The surface the binder covers on its target, a hydrophobin from Trichoderma, is a patch of strands and loops, mostly nonpolar but with some polar and acidic side chains. The binder is an 85-residue helical miniprotein. All structures and binding effects here are computed estimates that only experiments could confirm.

Target sequence: MKMNMKVLILTGILTARAVAYDPCPTENQGVALCCRLVSGEVGVDCGFVVGEIANITLFEEACQEDNAVPRCCQDLVLGFGINCTDPVGLDN

Starting binder sequence: QKLSAKAVLKFFYRQMRKKLEAEELEDFKEWYDYAINEEDEDKLIDIFLEYLDKNPELFETDEGRMFRENLKTLMRQIREERRRQ

Structure prediction before any mutation:
Amino acid sequence: MKMNMKVLILTGILTARAVAYDPCPTENQGVALCCRLVSGEVGVDCGFVVGEIANITLFEEACQEDNAVPRCCQDLVLGFGINCTDPVGLDN
Amino acid sequence: QKLSAKAVLKFFYRQMRKKLEAEELEDFKEWYDYAINEEDEDKLIDIFLEYLDKNPELFETDEGRMFRENLKTLMRQIREERRRQ
Repeated sequence: MKMNMKVLILTGILTARAVAYDPCPTENQGVALCCRLVSGEVGVDCGFVVGEIANITLFEEACQEDNAVPRCCQDLVLGFGINCTDPVGLDN
Repeated sequence: QKLSAKAVLKFFYRQMRKKLEAEELEDFKEWYDYAINEEDEDKLIDIFLEYLDKNPELFETDEGRMFRENLKTLMRQIREERRRQ
């Protein structure tokens, strides 16, 4: 029996795909981190985000589990987030 | 959360535990216990900055030097902020 493969494609389109969330689109600030403290462009006590971050709310919630805030950083160096900025979708 | 010298010291402890070998870690824990029990924040900052200056071999890589300088900057910022108050 031949399946309607075109229907499967349309179903995928309907469920997914208006816009994929890219939290850290700025070049050289592409690392999504959760930082417990922030001092200017430096994140302190940072770690990589655990889980999927499909939107800003989920990003914030993932970091909240560690009492942290979401940041987009150039690098993570021994717990420091280096050269960080706000992710897309934060109210500011 | 306001950034405090104790918060920076606790962060420092967490990172150093990951990097130090058992013998080094024991000496480090003794220093940490001494430093974390200081109640005067200015004195705590002095104890911490002195430790960083007296133990340069712990920070000899490029990452280590950046780590040390960021720690010093944070502590100096905390001291400056308190002085304005």

Edits always refer to the binder, and each design is compared with the baseline, the best design so far. The starting binder, the first baseline, cannot be placed reliably on the target.

R14F+K19P+E63Q changes two residues in the binder's first helix and one in its fourth, none with known contacts. Is this design predicted to gain or lose affinity? It loses affinity in the prediction and is set aside. It still has no reliable placement, so contacts cannot explain the result. Proline may disturb the helix, but the three effects cannot be separated.

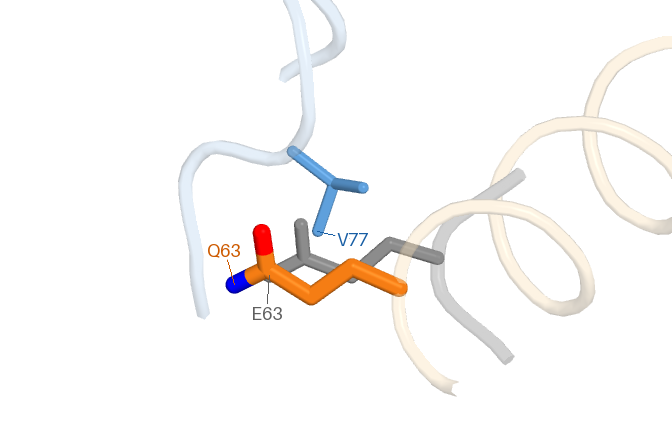
E63Q near target V77, with the old side chain in gray, the new one in orange and target residues in blue. Here and below, any dashes link polar atoms that lie close in one sampled model; the description keeps to bonds found in a majority of the models.

M66I replaces a fourth-helix methionine, also without known contacts. Is modelled binding tightened or loosened? Tightened, by the look of it, and this becomes the baseline. The binder now settles into a defined position, with I66 against target V77. A branched, less flexible nonpolar side chain plausibly makes a better partner for that valine.

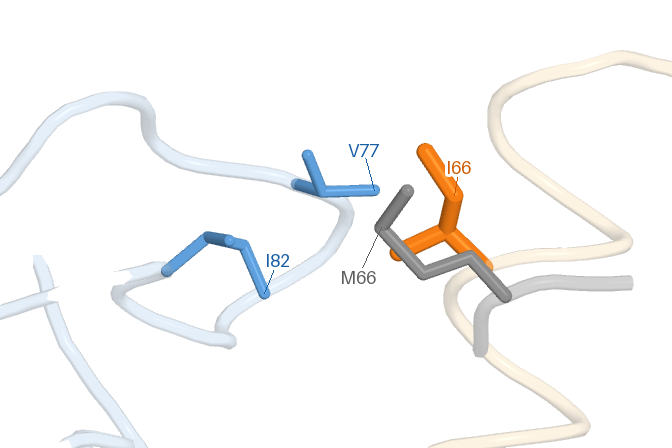
M66I with target V77 and I82.

L74W edits a fourth-helix leucine that rests on target V44 and F80. Does this design retain less predicted affinity than the baseline? Yes, far less, and the edit is dropped. The binder no longer docks convincingly, perhaps because the large indole ring cannot fit where leucine does.

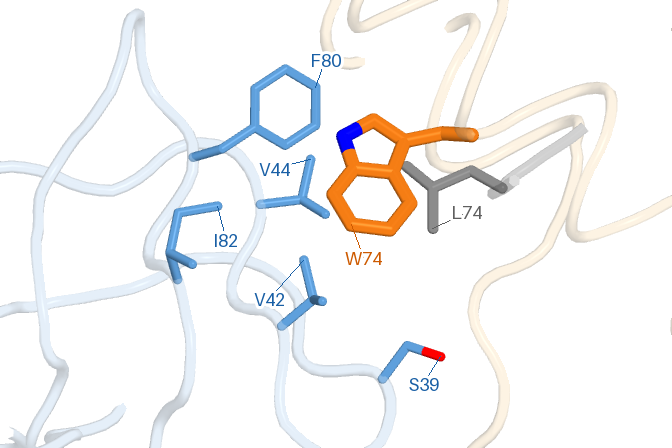
L74W with target S39, V42, V44, F80 and I82.

Q15L changes a first-helix glutamine lying against target L78. Would you class predicted binding as increased, decreased or unchanged? Sharply decreased, so Q15 stays. No dependable placement emerges. Leucine beside leucine sounds a natural match, and the contacts do not reveal why glutamine does better here.

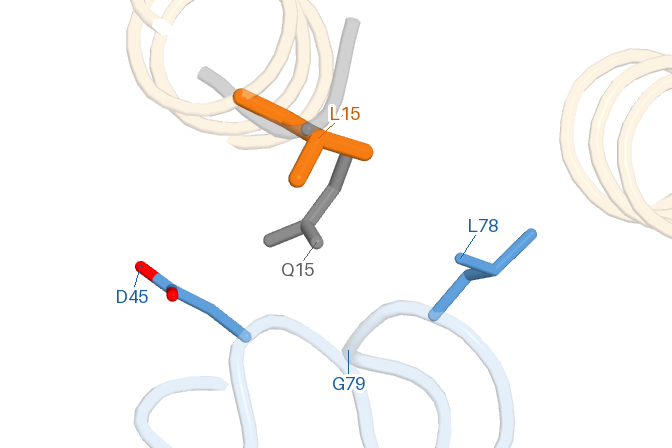
Q15L with target D45, L78 and G79.

F11L alters a first-helix phenylalanine that spans target V44, D45, G79 and F80. What is it likely to do to binding? Likely diminish it greatly, and the baseline stands. The model loses its defined docking position. Leucine is also nonpolar, but it probably cannot cover this stretch as a flat aromatic ring does.

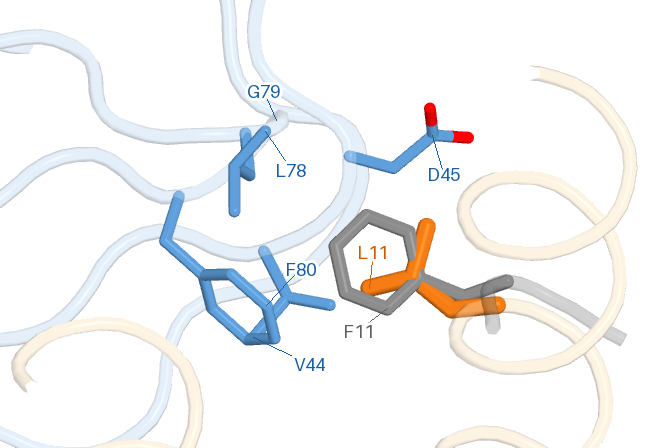
F11L with target V44, D45, L78, G79 and F80.

N70V replaces a fourth-helix asparagine that leans on target F80. Does the design gain or lose computed affinity? It gains a great deal and becomes the baseline. V70 touches both target V42 and F80, although binder L74 gives up its contact with target V44. The likely benefit is that a polar amide, costly to bury without hydrogen-bond partners, gives way to a compact nonpolar group.

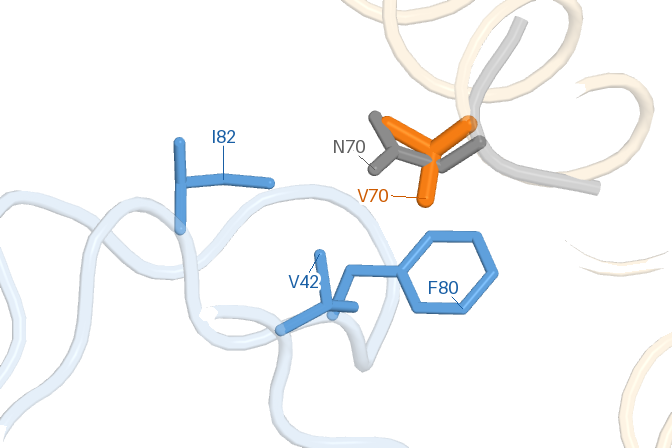
N70V with target V42, F80 and I82.

L71T edits the next residue, a leucine also in contact with target F80. Does modelled binding tighten or loosen? It appears to tighten, and the edit is carried forward. T71 only grazes F80, so added contact is not the explanation. A smaller residue may let its neighbours sit better around the ring.

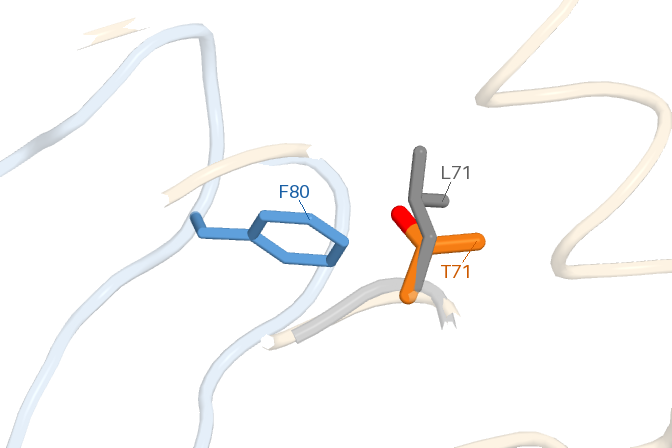
L71T with target F80.

V8L+E63D+T73K changes first-helix V8 and fourth-helix T73, neither in steady contact, along with E63, which lies against target V77 and L78. Is less affinity predicted than for the baseline? No, it is predicted to hold more, and all three edits are kept. L8 reaches target F80, D63 preserves both contacts, and K73 forms a salt bridge with target E41. Extra nonpolar contact and charge pairing could both help, but no single edit can be credited.

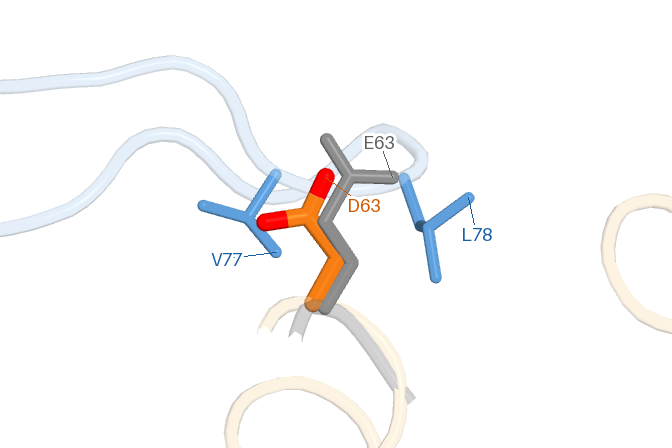
E63D with target V77 and L78.

Q15L+I66E+L74V alters three contacting residues: Q15 meets target L78, I66 meets target V77, and L74 now meets target V42 and F80. Is computed binding increased, decreased or unchanged? Decreased, and the set is discarded. L15 and E66 keep the same partners, V74 trades F80 for target S39, and binder V70 picks up target I82. A charge beside V77 or lost coverage of F80 could be costly, and Q15L has already fared poorly alone, so the cause remains open.

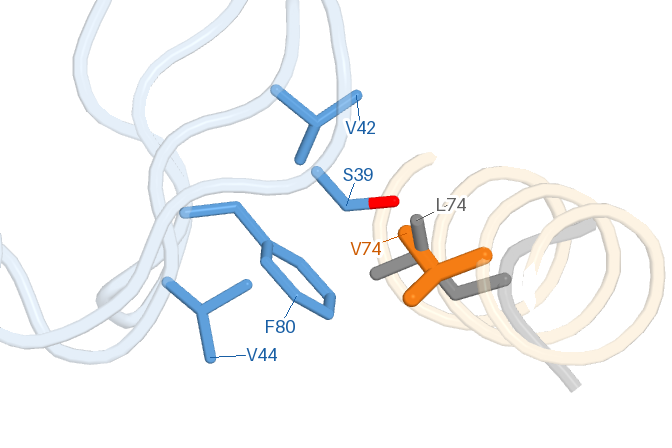
L74V with target S39, V42, V44 and F80.

A7I+K19E+Q77E acts at the margins. In the binder's first helix, A7 brushes target L37 and K19 has no steady partner, while in its fourth, Q77 brushes target S39. What is the likely effect on binding? It is likely enhanced, giving a new baseline. I7 and E77 still make only glancing contact, E19 reaches target L78, and binder Q1 comes to rest on target L37. These additions at the rim may help, though they do not show which edit matters.

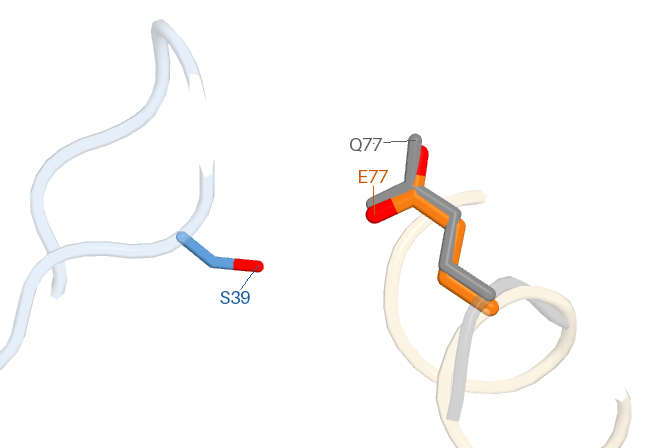
Binder edit Q77E with target S39.

K2E reverses the charge of a loop residue near the binder's N terminus that just skims target L37. Is affinity predicted to rise or fall? Neither; the estimate is about the same, and the baseline keeps K2. Glutamate skims L37 just as lightly, suggesting that the sign of the charge matters little this far out.

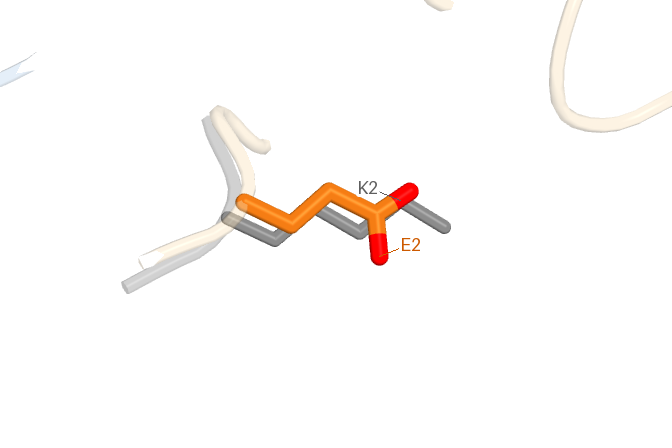
K2E, with no target residue close enough to be drawn.

L74Y replaces the leucine that sits against target V42 and F80. Is binding tightened or loosened in the model? Much loosened, it seems, so leucine remains. Y74 touches target S39 and V42 and hydrogen-bonds to the S39 backbone, but it leaves F80. Also gone are binder Q1's contact with target L37, binder V70's with target V42, and the salt bridge from binder K73 to target E41. The bulky ring probably shifts the interface at a cost the new hydrogen bond cannot repay.

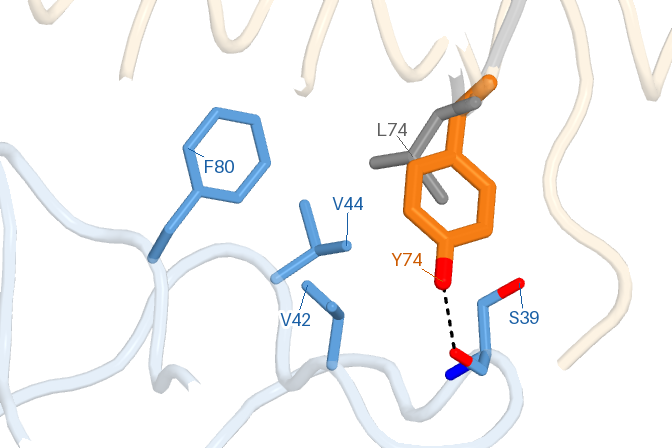
L74Y with target S39, V42, V44 and F80.

L3A+F11W+G64E changes loop residue L3, which grazes target L37, S39 and V44; F11, which covers target V44, D45, G79 and F80; and fourth-helix G64, which grazes target L78. Does this design retain less computed affinity than the baseline? Yes, it retains less and is not kept. A3 rests on L37, E64 still only grazes L78, and W11 keeps its partners while adding a hydrogen bond to D45. Binder L8, however, loses target F80. The larger ring may crowd it away, though the other edits could be responsible.

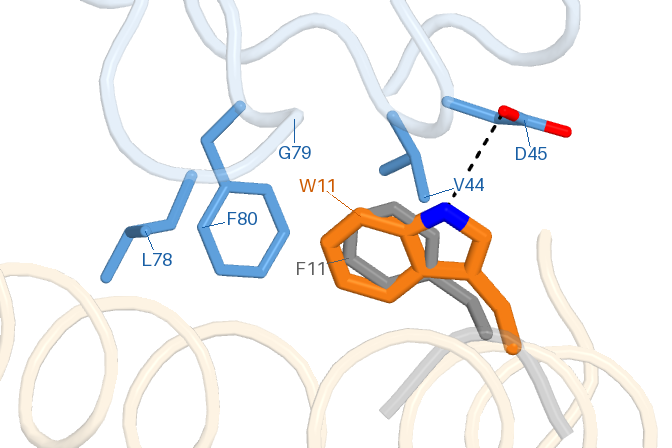
F11W with target V44, D45, L78, G79 and F80.

E57Q removes the charge from a binder loop residue with no lasting target contact. Is predicted binding increased, decreased or unchanged? Essentially unchanged, and the baseline stays as it is. Q57 makes no lasting contact either, which probably explains the indifference.

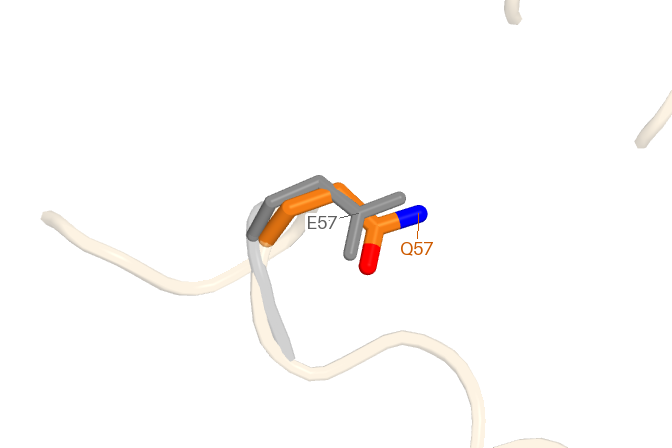
E57Q, with no target residue near enough to be shown.

E19K restores the starting lysine in place of the glutamate that touches target L78. What is that likely to do to binding? Likely next to nothing, and E19 stays in the baseline. Lysine has no steady hold on L78, so that contact seems dispensable. This suggests that the earlier gain from A7I+K19E+Q77E owes more to one or both of the other edits.

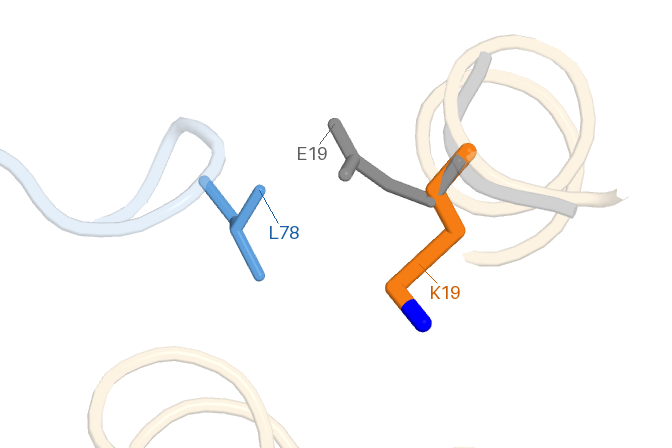
E19K with target L78.

L8Y edits the first-helix leucine that lies against target F80. Does the design gain or lose predicted affinity? It loses heavily, and the edit is dropped. Y8 touches target V44 as well as F80, and binder E77 gains a hydrogen bond to target S39, so the added contacts do not account for the result. Tyrosine may be too bulky here, or may bring its hydroxyl into nonpolar surroundings.

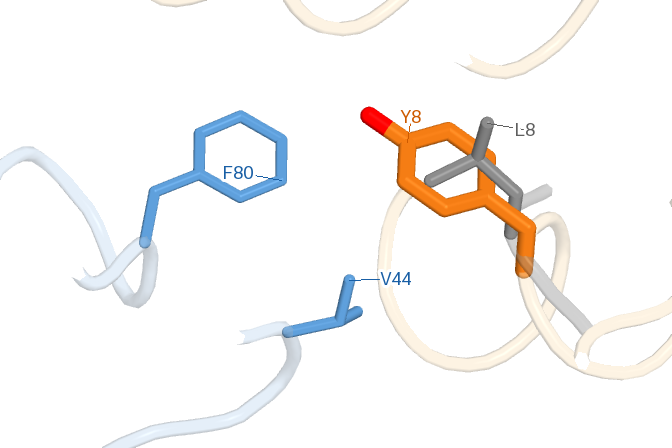
L8Y with target V44 and F80.

L74P puts proline in place of the fourth-helix leucine touching target V42 and F80. Is modelled binding tightened or loosened? Greatly loosened, by all appearances, and the baseline holds. The binder can no longer be placed reliably. Proline lacks the backbone NH needed for helical hydrogen bonding and has less reach than leucine, so it probably harms both the helix and its fit.

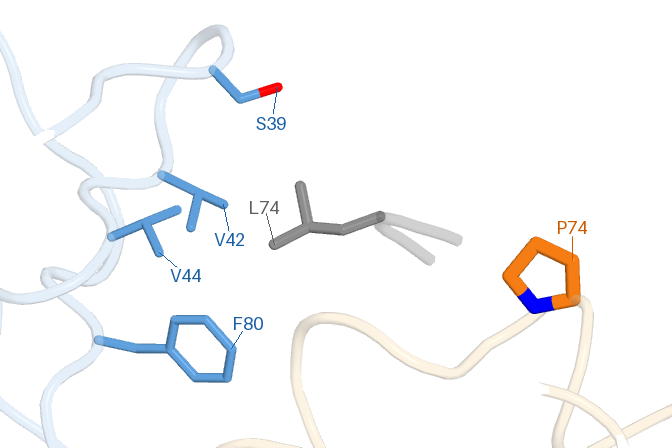
L74P laid onto the earlier design's pose, with target S39, V42, V44 and F80.

The best design overall is the baseline reached with A7I+K19E+Q77E, which differs from the start by A7I+V8L+K19E+E63D+M66I+N70V+L71T+T73K+Q77E. It is predicted to bind far better than the starting binder, with a confidently modelled interface.

Final binder sequence: QKLSAKILLKFFYRQMRKELEAEELEDFKEWYDYAINEEDEDKLIDIFLEYLDKNPELFETDDGRIFREVTKKLMREIREERRRQ

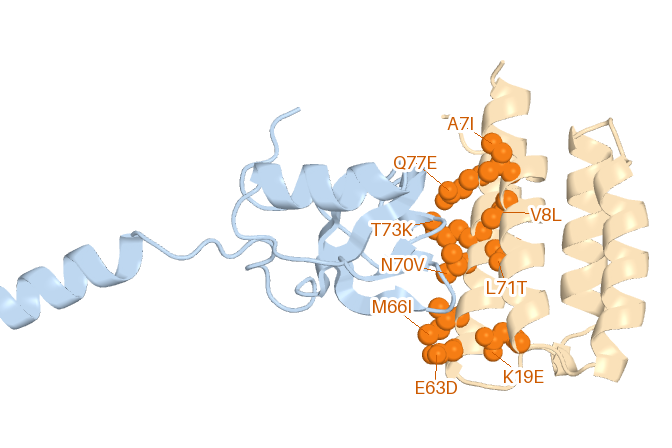
The whole final complex, with the target in pale blue, the binder in pale orange and side chains that differ from the start as orange spheres.

For this target, the predictions favor closely fitted nonpolar side chains from the binder's first and fourth helices. Target F80 is the hub, met by binder L8, F11, F67, V70 and L74. The preferred pattern is phenylalanine at binder position 11, leucine at 8 and 74, valine at 70, and isoleucine at 66 against target V77. Threonine does better than leucine at 71, and glutamine better than leucine at 15, where it joins binder D63 and F67 around target L78. Basic residues complement the target's acidic loops, with binder R14 paired to target D45 and binder K73 to target E41, though neither pair is tested alone. Charge at binder positions 2, 19 and 57 appears to matter little.

The predictions argue against tyrosine at binder position 8, leucine in place of the ring at 11, large aromatics at 74, and proline within the contacting helices. They also warn against accepting a new hydrogen bond at the expense of the nonpolar fit around target F80.